Client: My target is a STAS domain-containing protein from Streptomyces, possibly just one domain of it: MSERTERSHRPDRETESTPDVDIVGRAAVVRPVGEIDIDTAPSLSRALAHALTFVATSRADRVVADCTRVTFCDSSGLNALLAARLRAVEAGTTIHLTNPAPQLQRLLQITGAATLFPRQDPT

My starting design is a 67-residue minibinder: SNLNIDAELLKEFVRVLFEIDEEEQKEFIKKNPEKVKKQLFNFLKGFGLSDEKAKEYIKKFIEEVLN

This is the structural model for those sequences.
């Protein structure tokens, strides 16, 4: 006489990614693609605000804007990042950047904003 | 203090934003004046300037670069 026993699982309550926010370990990651200009900056702003809610609810520890696929950022994109950083500071955190293109990095430098966005190493 | 906005900052902003050289800048602004003004206006407004102050800085910038 032999019998197979299976243990029932517990409900999964892990933080899940959404279409606009990728949860990677303890990071809420936003991954804009292409040009960040007046047409696309509102979507970036909404995604960053959404990512901040994961930090506010302790489902993430930090917000990361992964700019690997960003090809261009104009003044609208810069202002979206600065506004999101302001909201992050109000929530006791900040916005990390990974892989800012040389053009974006130089925009941050000439505006005096480069130190406002700590770099997130890929490793 | 307030953002230290002078003609050299605005020149560098335009060069970086549009990915152009210093030598290209005058002709680029001549050919694309409204595109440049819009970007400068947005930039200055994002740093807290009034509409009138932003327009004043842009006017001075354009005059200096084209002269």
């Amino acid at each position: 006489m032999s019998e197979r026993t299976e243990r029932s699982h517990r409900p999964d309550r892990e933080t899940e990614s959404t279409p606009d926010v990728d949860i990677v370990g303890r990071a809420a990651v936003v991954r804009p693609v292409g040009e960040i200009d007046i047409d696309t900056a509102p979507s970036l702003s909404r995604a960053l605000a959404h990512a901040l809610t994961f930090v506010a609810t302790s489902r993430a520890d930090r917000v990361v804007a992964d700019c690997t696929r960003v090809t261009f950022c104009d003044s609208s994109g810069l202002n979206a990042l600065l506004a999101a950083r302001l909201r992050a500071v109000e929530a006791g955190t900040t916005i990390h950047l990974t892989n800012p293109a040389p053009q974006l990095q130089r925009l941050l430098q000439i505006t005096g904003a480069a130190t406002l966005f700590p770099r997130q190493d890929p490793t | 203090s307030n953002l230290n906005i002078d003609a050299e900052l605005l020149k560098e902003f335009v060069r970086v934003l549009f990915e152009i050289d210093e030598e290209e800048q005058k002709e680029f602004i001549k050919k694309n004046p409204e595109k440049v003004k819009k970007q400068l206006f947005n930039f200055l407004k994002g740093f807290g300037l009034s509409d009138e102050k932003a327009k004043e800085y842009i006017k001075k910038f354009i005059e200096e670069v084209l002269n």

What is the site like?

Consultant: It combines a target loop, F72 to D74, with helical surface offering nonpolar L78, L82, L107 and I110 alongside polar S75, S76, N79, Q103, R106 and T111. All structures and effects on binding here are computed, not measured.

Client: Call the best design so far the template. What does the swap F43H do, in binder helix 3?

Consultant: Predicted binding is greatly reduced. F43 rests against target L78 and T111, while the variant cannot be placed reliably. Histidine's smaller, more polar ring probably suits that patch poorly.

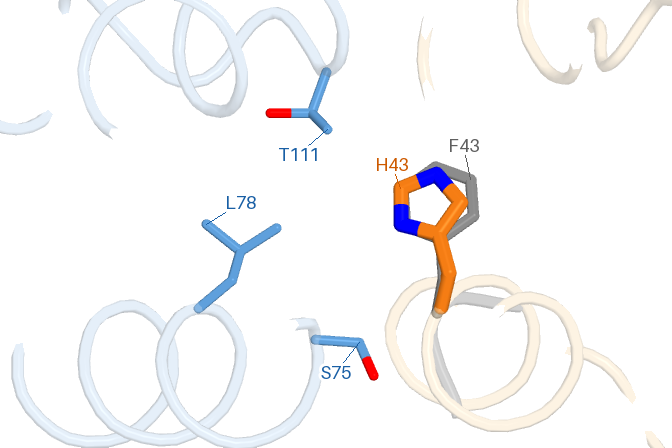
F43H overlaid on the template's pose, with the old side chain gray, the new one orange, and target S75, L78 and T111 blue. Here and below, any dashes link polar atoms that lie close in one sampled model; the description keeps to bonds found in a majority of the models.

Client: And F13M/L17N, in helix 1?

Consultant: The predicted effect is strongly negative. Binder F13 meets target L107 and I110, and binder L17 meets target D74; the variant has no dependable pose. Lost nonpolar packing is a plausible cause, but neither swap can be blamed alone.

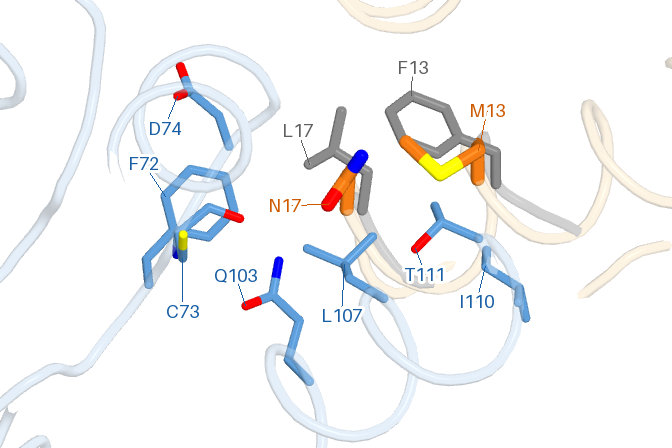
F13M/L17N overlaid on the template's pose, near target D74, L107 and I110.

Client: What about N42I, in helix 3?

Consultant: Predicted binding is improved, so N42I enters the template. Isoleucine keeps the backbone hydrogen bond to target N79 and adds packing against target S75. Binder F13 also gains target T111, and binder L17 gains target L107, suggesting that the branched side chain helps seat both helices.

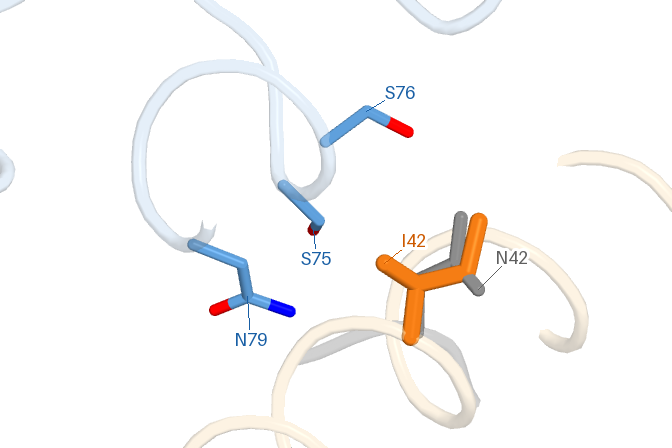
N42I beside target S75, S76 and N79.

Client: How does E12L fare, in helix 1?

Consultant: It is predicted to bind far more weakly. E12 lies against target I110, and with leucine the binder's placement becomes uncertain. Negative charge may matter near target R106, although the starting design's salt bridge between them is absent from this template.

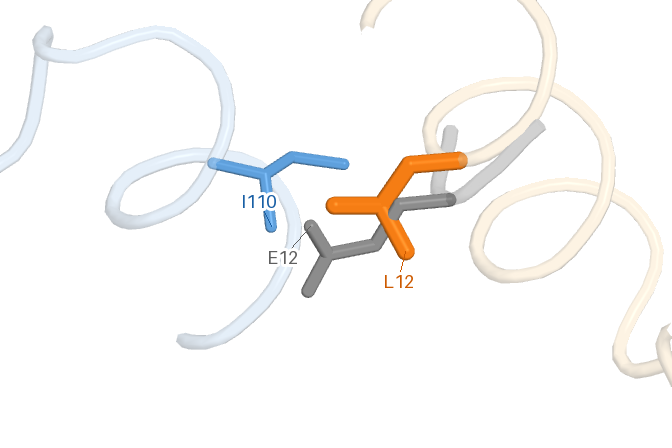
E12L beside target I110.

Client: And K60A, in helix 4?

Consultant: Predicted binding is essentially unchanged, and the template keeps K60. Neither side chain makes lasting contact with the target, which probably explains the indifference.

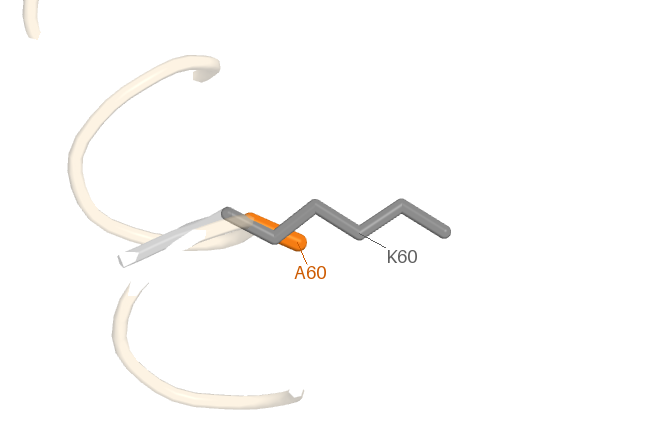
K60A, with no target residue near enough to draw.

Client: What does L17M do, in helix 1?

Consultant: Predicted binding is sharply reduced. Methionine touches target D74 and L107 as leucine does, but binder F13 loses target I110 and T111. The longer, unbranched chain may disturb how the helix sits.

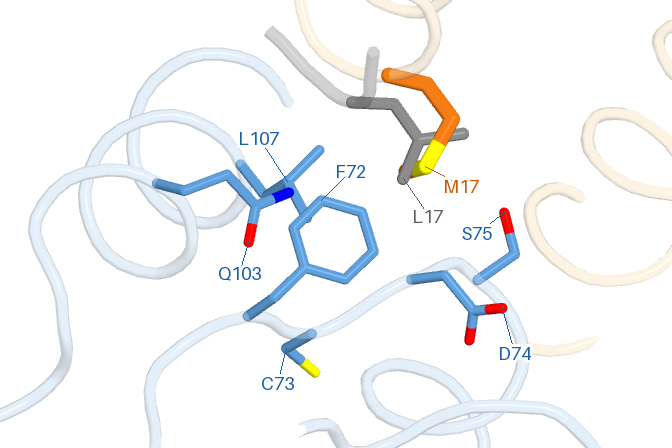
L17M among target F72, D74, Q103 and L107.

Client: And I42P, in helix 3?

Consultant: The variant is predicted to bind much more weakly. Proline retains the contacts with target S75 and N79, yet binder L17 loses target L107 and binder F43 loses target L78. Proline lacks a backbone amide hydrogen and may distort the helix.

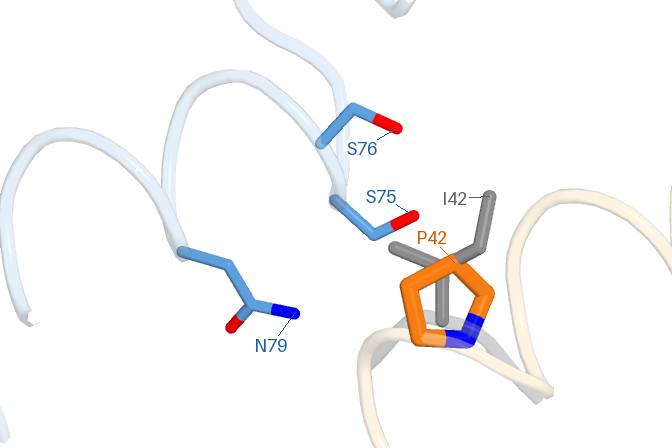
I42P beside target S75, S76 and N79.

Client: What about Q39L, in the same helix?

Consultant: The predicted effect is heavily negative. Q39 hydrogen-bonds to target D74 and S75, including the serine's backbone. Leucine's side chain cannot form such bonds, which may be why no reliable arrangement emerges.

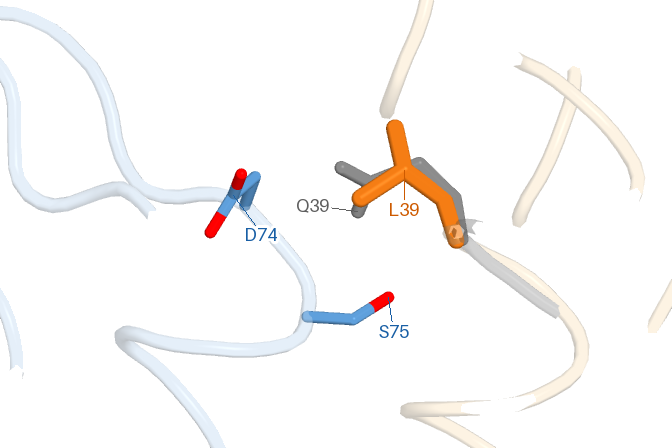
Q39L overlaid on the template's pose, near target D74 and S75.

Client: How about V16A, in helix 1?

Consultant: This variant is predicted to bind more tightly and becomes the template. Valine presses against target R106, L107 and I110; alanine only grazes those and target Q103. Binder F47 gains target T111, while binder F13 loses target I110. Less bulk may let the helix settle, though the contacts do not clearly explain the gain.

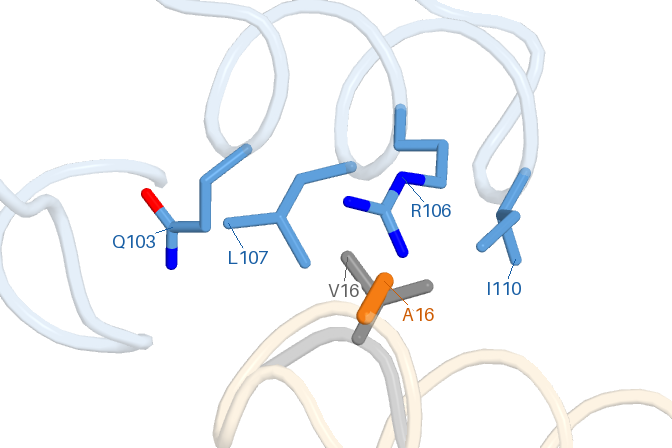
V16A among target Q103, R106, L107 and I110.

Client: With A16 next door, what does L17M do?

Consultant: Predicted binding is again greatly reduced. Methionine keeps target D74 and L107 and reaches target S75, but gives up leucine's packing with target F72 and backbone hydrogen bond to target Q103. Binder F13 again loses target T111, suggesting that shape matters here beyond greasiness.

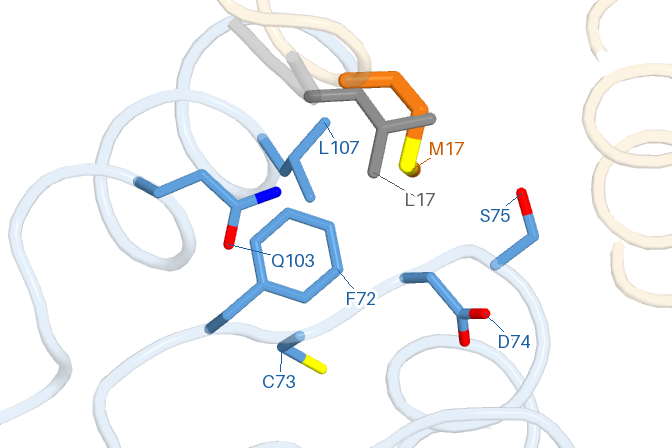
L17M among target F72, D74, S75, Q103 and L107.

Client: And Q39N, in helix 3?

Consultant: It is predicted to bind far more weakly. Asparagine still hydrogen-bonds to target S75 but loses glutamine's bond and packing with target D74. The same amide, on a chain one carbon shorter, apparently cannot reach both.

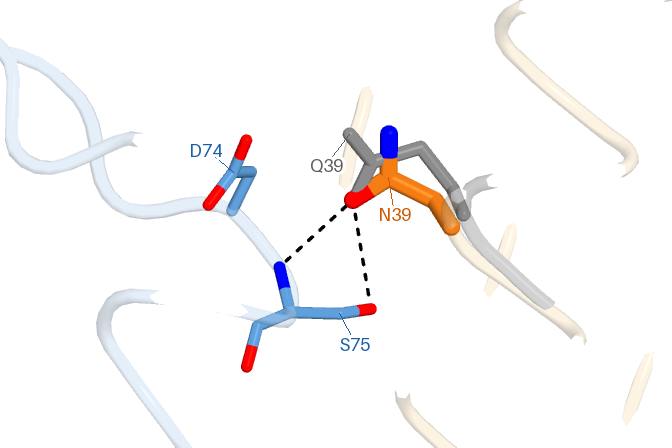
Q39N beside target D74 and S75.

Client: What about L9F/K35R, in helices 1 and 3?

Consultant: The predicted effect is positive, and both swaps join the template. L9 touches target I110; the larger phenylalanine also covers target T111, which binder F47 lets go. Neither K35 nor R35 consistently contacts the target. The ring is a tempting explanation, but no variant separates the swaps.

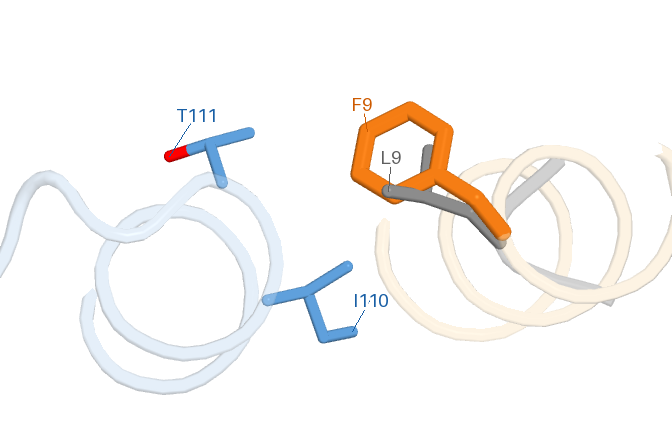
L9F beside target I110 and T111.

Client: And L17M on this template?

Consultant: Predicted binding is steeply reduced. Leucine meets target D74 and L107, with a backbone hydrogen bond to target Q103, whereas the methionine variant finds no trustworthy pose. Leucine's branched shape again seems preferred.

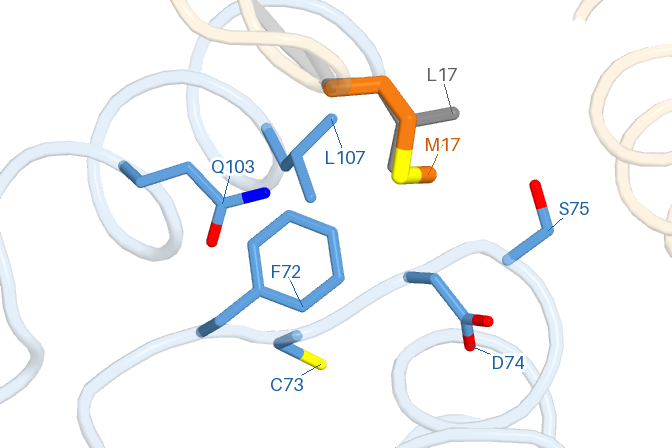
L17M overlaid on the template's pose, near target D74, Q103 and L107.

Client: How does G46S fare, in helix 3?

Consultant: Its predicted effect is strongly negative. Glycine just brushes target N79; serine sits against it, and binder I42 loses its backbone hydrogen bond to that residue. Even a small side chain may crowd this spot.

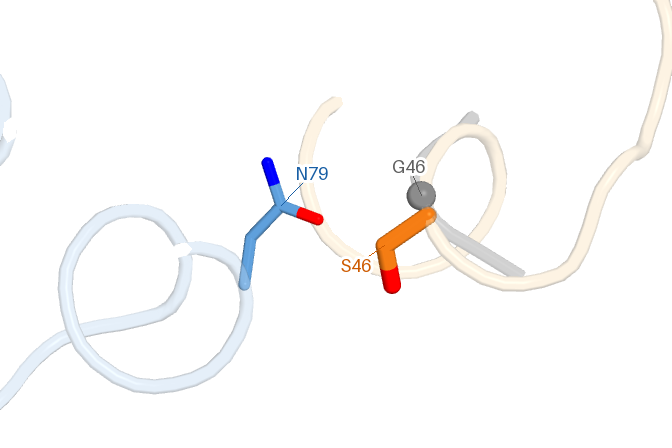
G46S beside target N79.

Client: And R15Q/Q39F, in helices 1 and 3?

Consultant: The pair is predicted to bind much more weakly. R15 has no persistent target contact, while Q39 bonds to target D74 and S75; the variant's placement is uncertain. Losing those bonds would fit the other swaps at position 39, but R15Q may contribute.

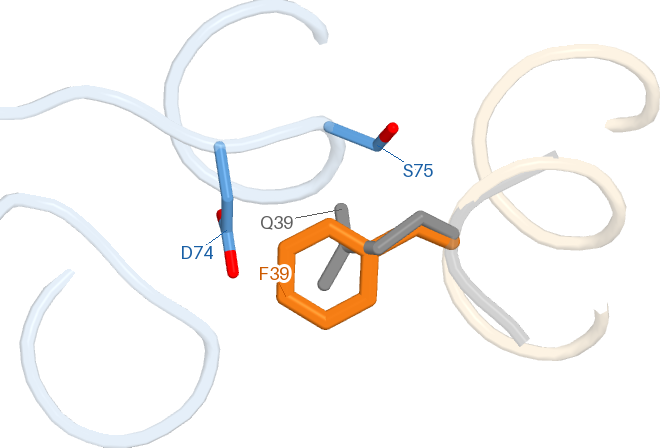
Q39F overlaid on the template's pose, near target D74 and S75.

Client: What does F47Q do, in helix 3?

Consultant: Predicted binding is improved, and the template takes Q47. By now F47 has no stable target contact, and glutamine only skims target L82. A polar residue may suit the interface edge better than an idle ring, but the contacts explain little.

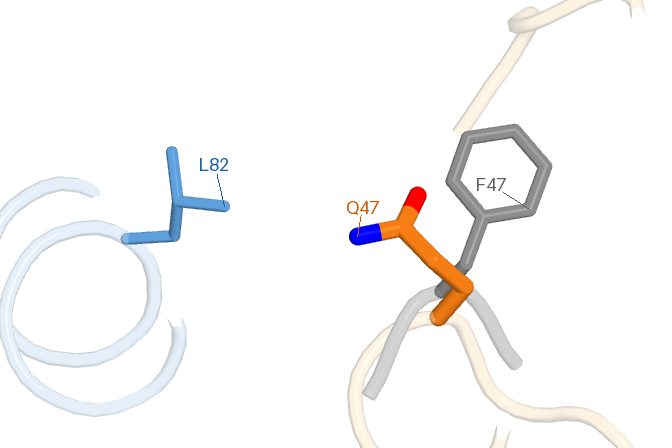
F47Q beside target L82.

Client: Which design is best overall?

Consultant: The one carrying L9F/V16A/K35R/N42I/F47Q, which has a confidently modelled interface and is predicted to bind far more tightly than the start: SNLNIDAEFLKEFVRALFEIDEEEQKEFIKKNPERVKKQLFIFLKGQGLSDEKAKEYIKKFIEEVLN

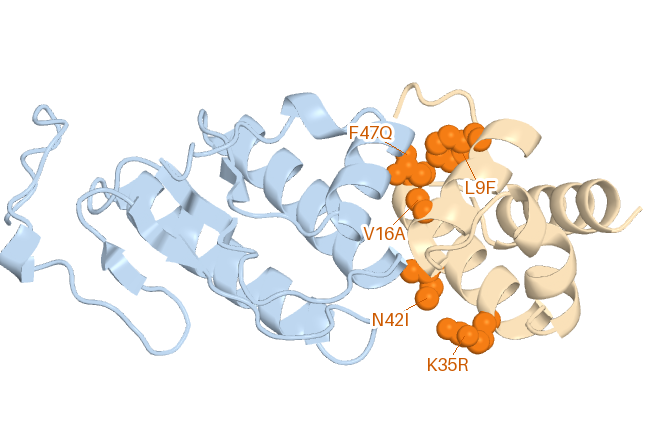
The final complex, with the target pale blue, the binder pale orange and side chains that differ from the start as orange spheres.

Client: What does this target want from a binder?

Consultant: The predictions favor aromatic residues at binder positions 9, 13 and 43, together covering target L78, L107, I110 and T111, though only position 43 is varied alone. They favor leucine at 17 against target D74 and L107, glutamine at 39 to hydrogen-bond with target D74 and S75, and isoleucine at 42 against target S75 and S76. They also prefer small residues at binder 16 and 46, namely alanine and glycine, with glutamate at 12 and glutamine at 47.

On the binder, they argue against methionine at 17, a shorter or nonpolar side chain at 39, leucine at 12, proline at 42, histidine at 43 and serine at 46. Even conservative swaps such as L17M and Q39N carry large predicted costs, so shape and reach appear to matter alongside chemical class.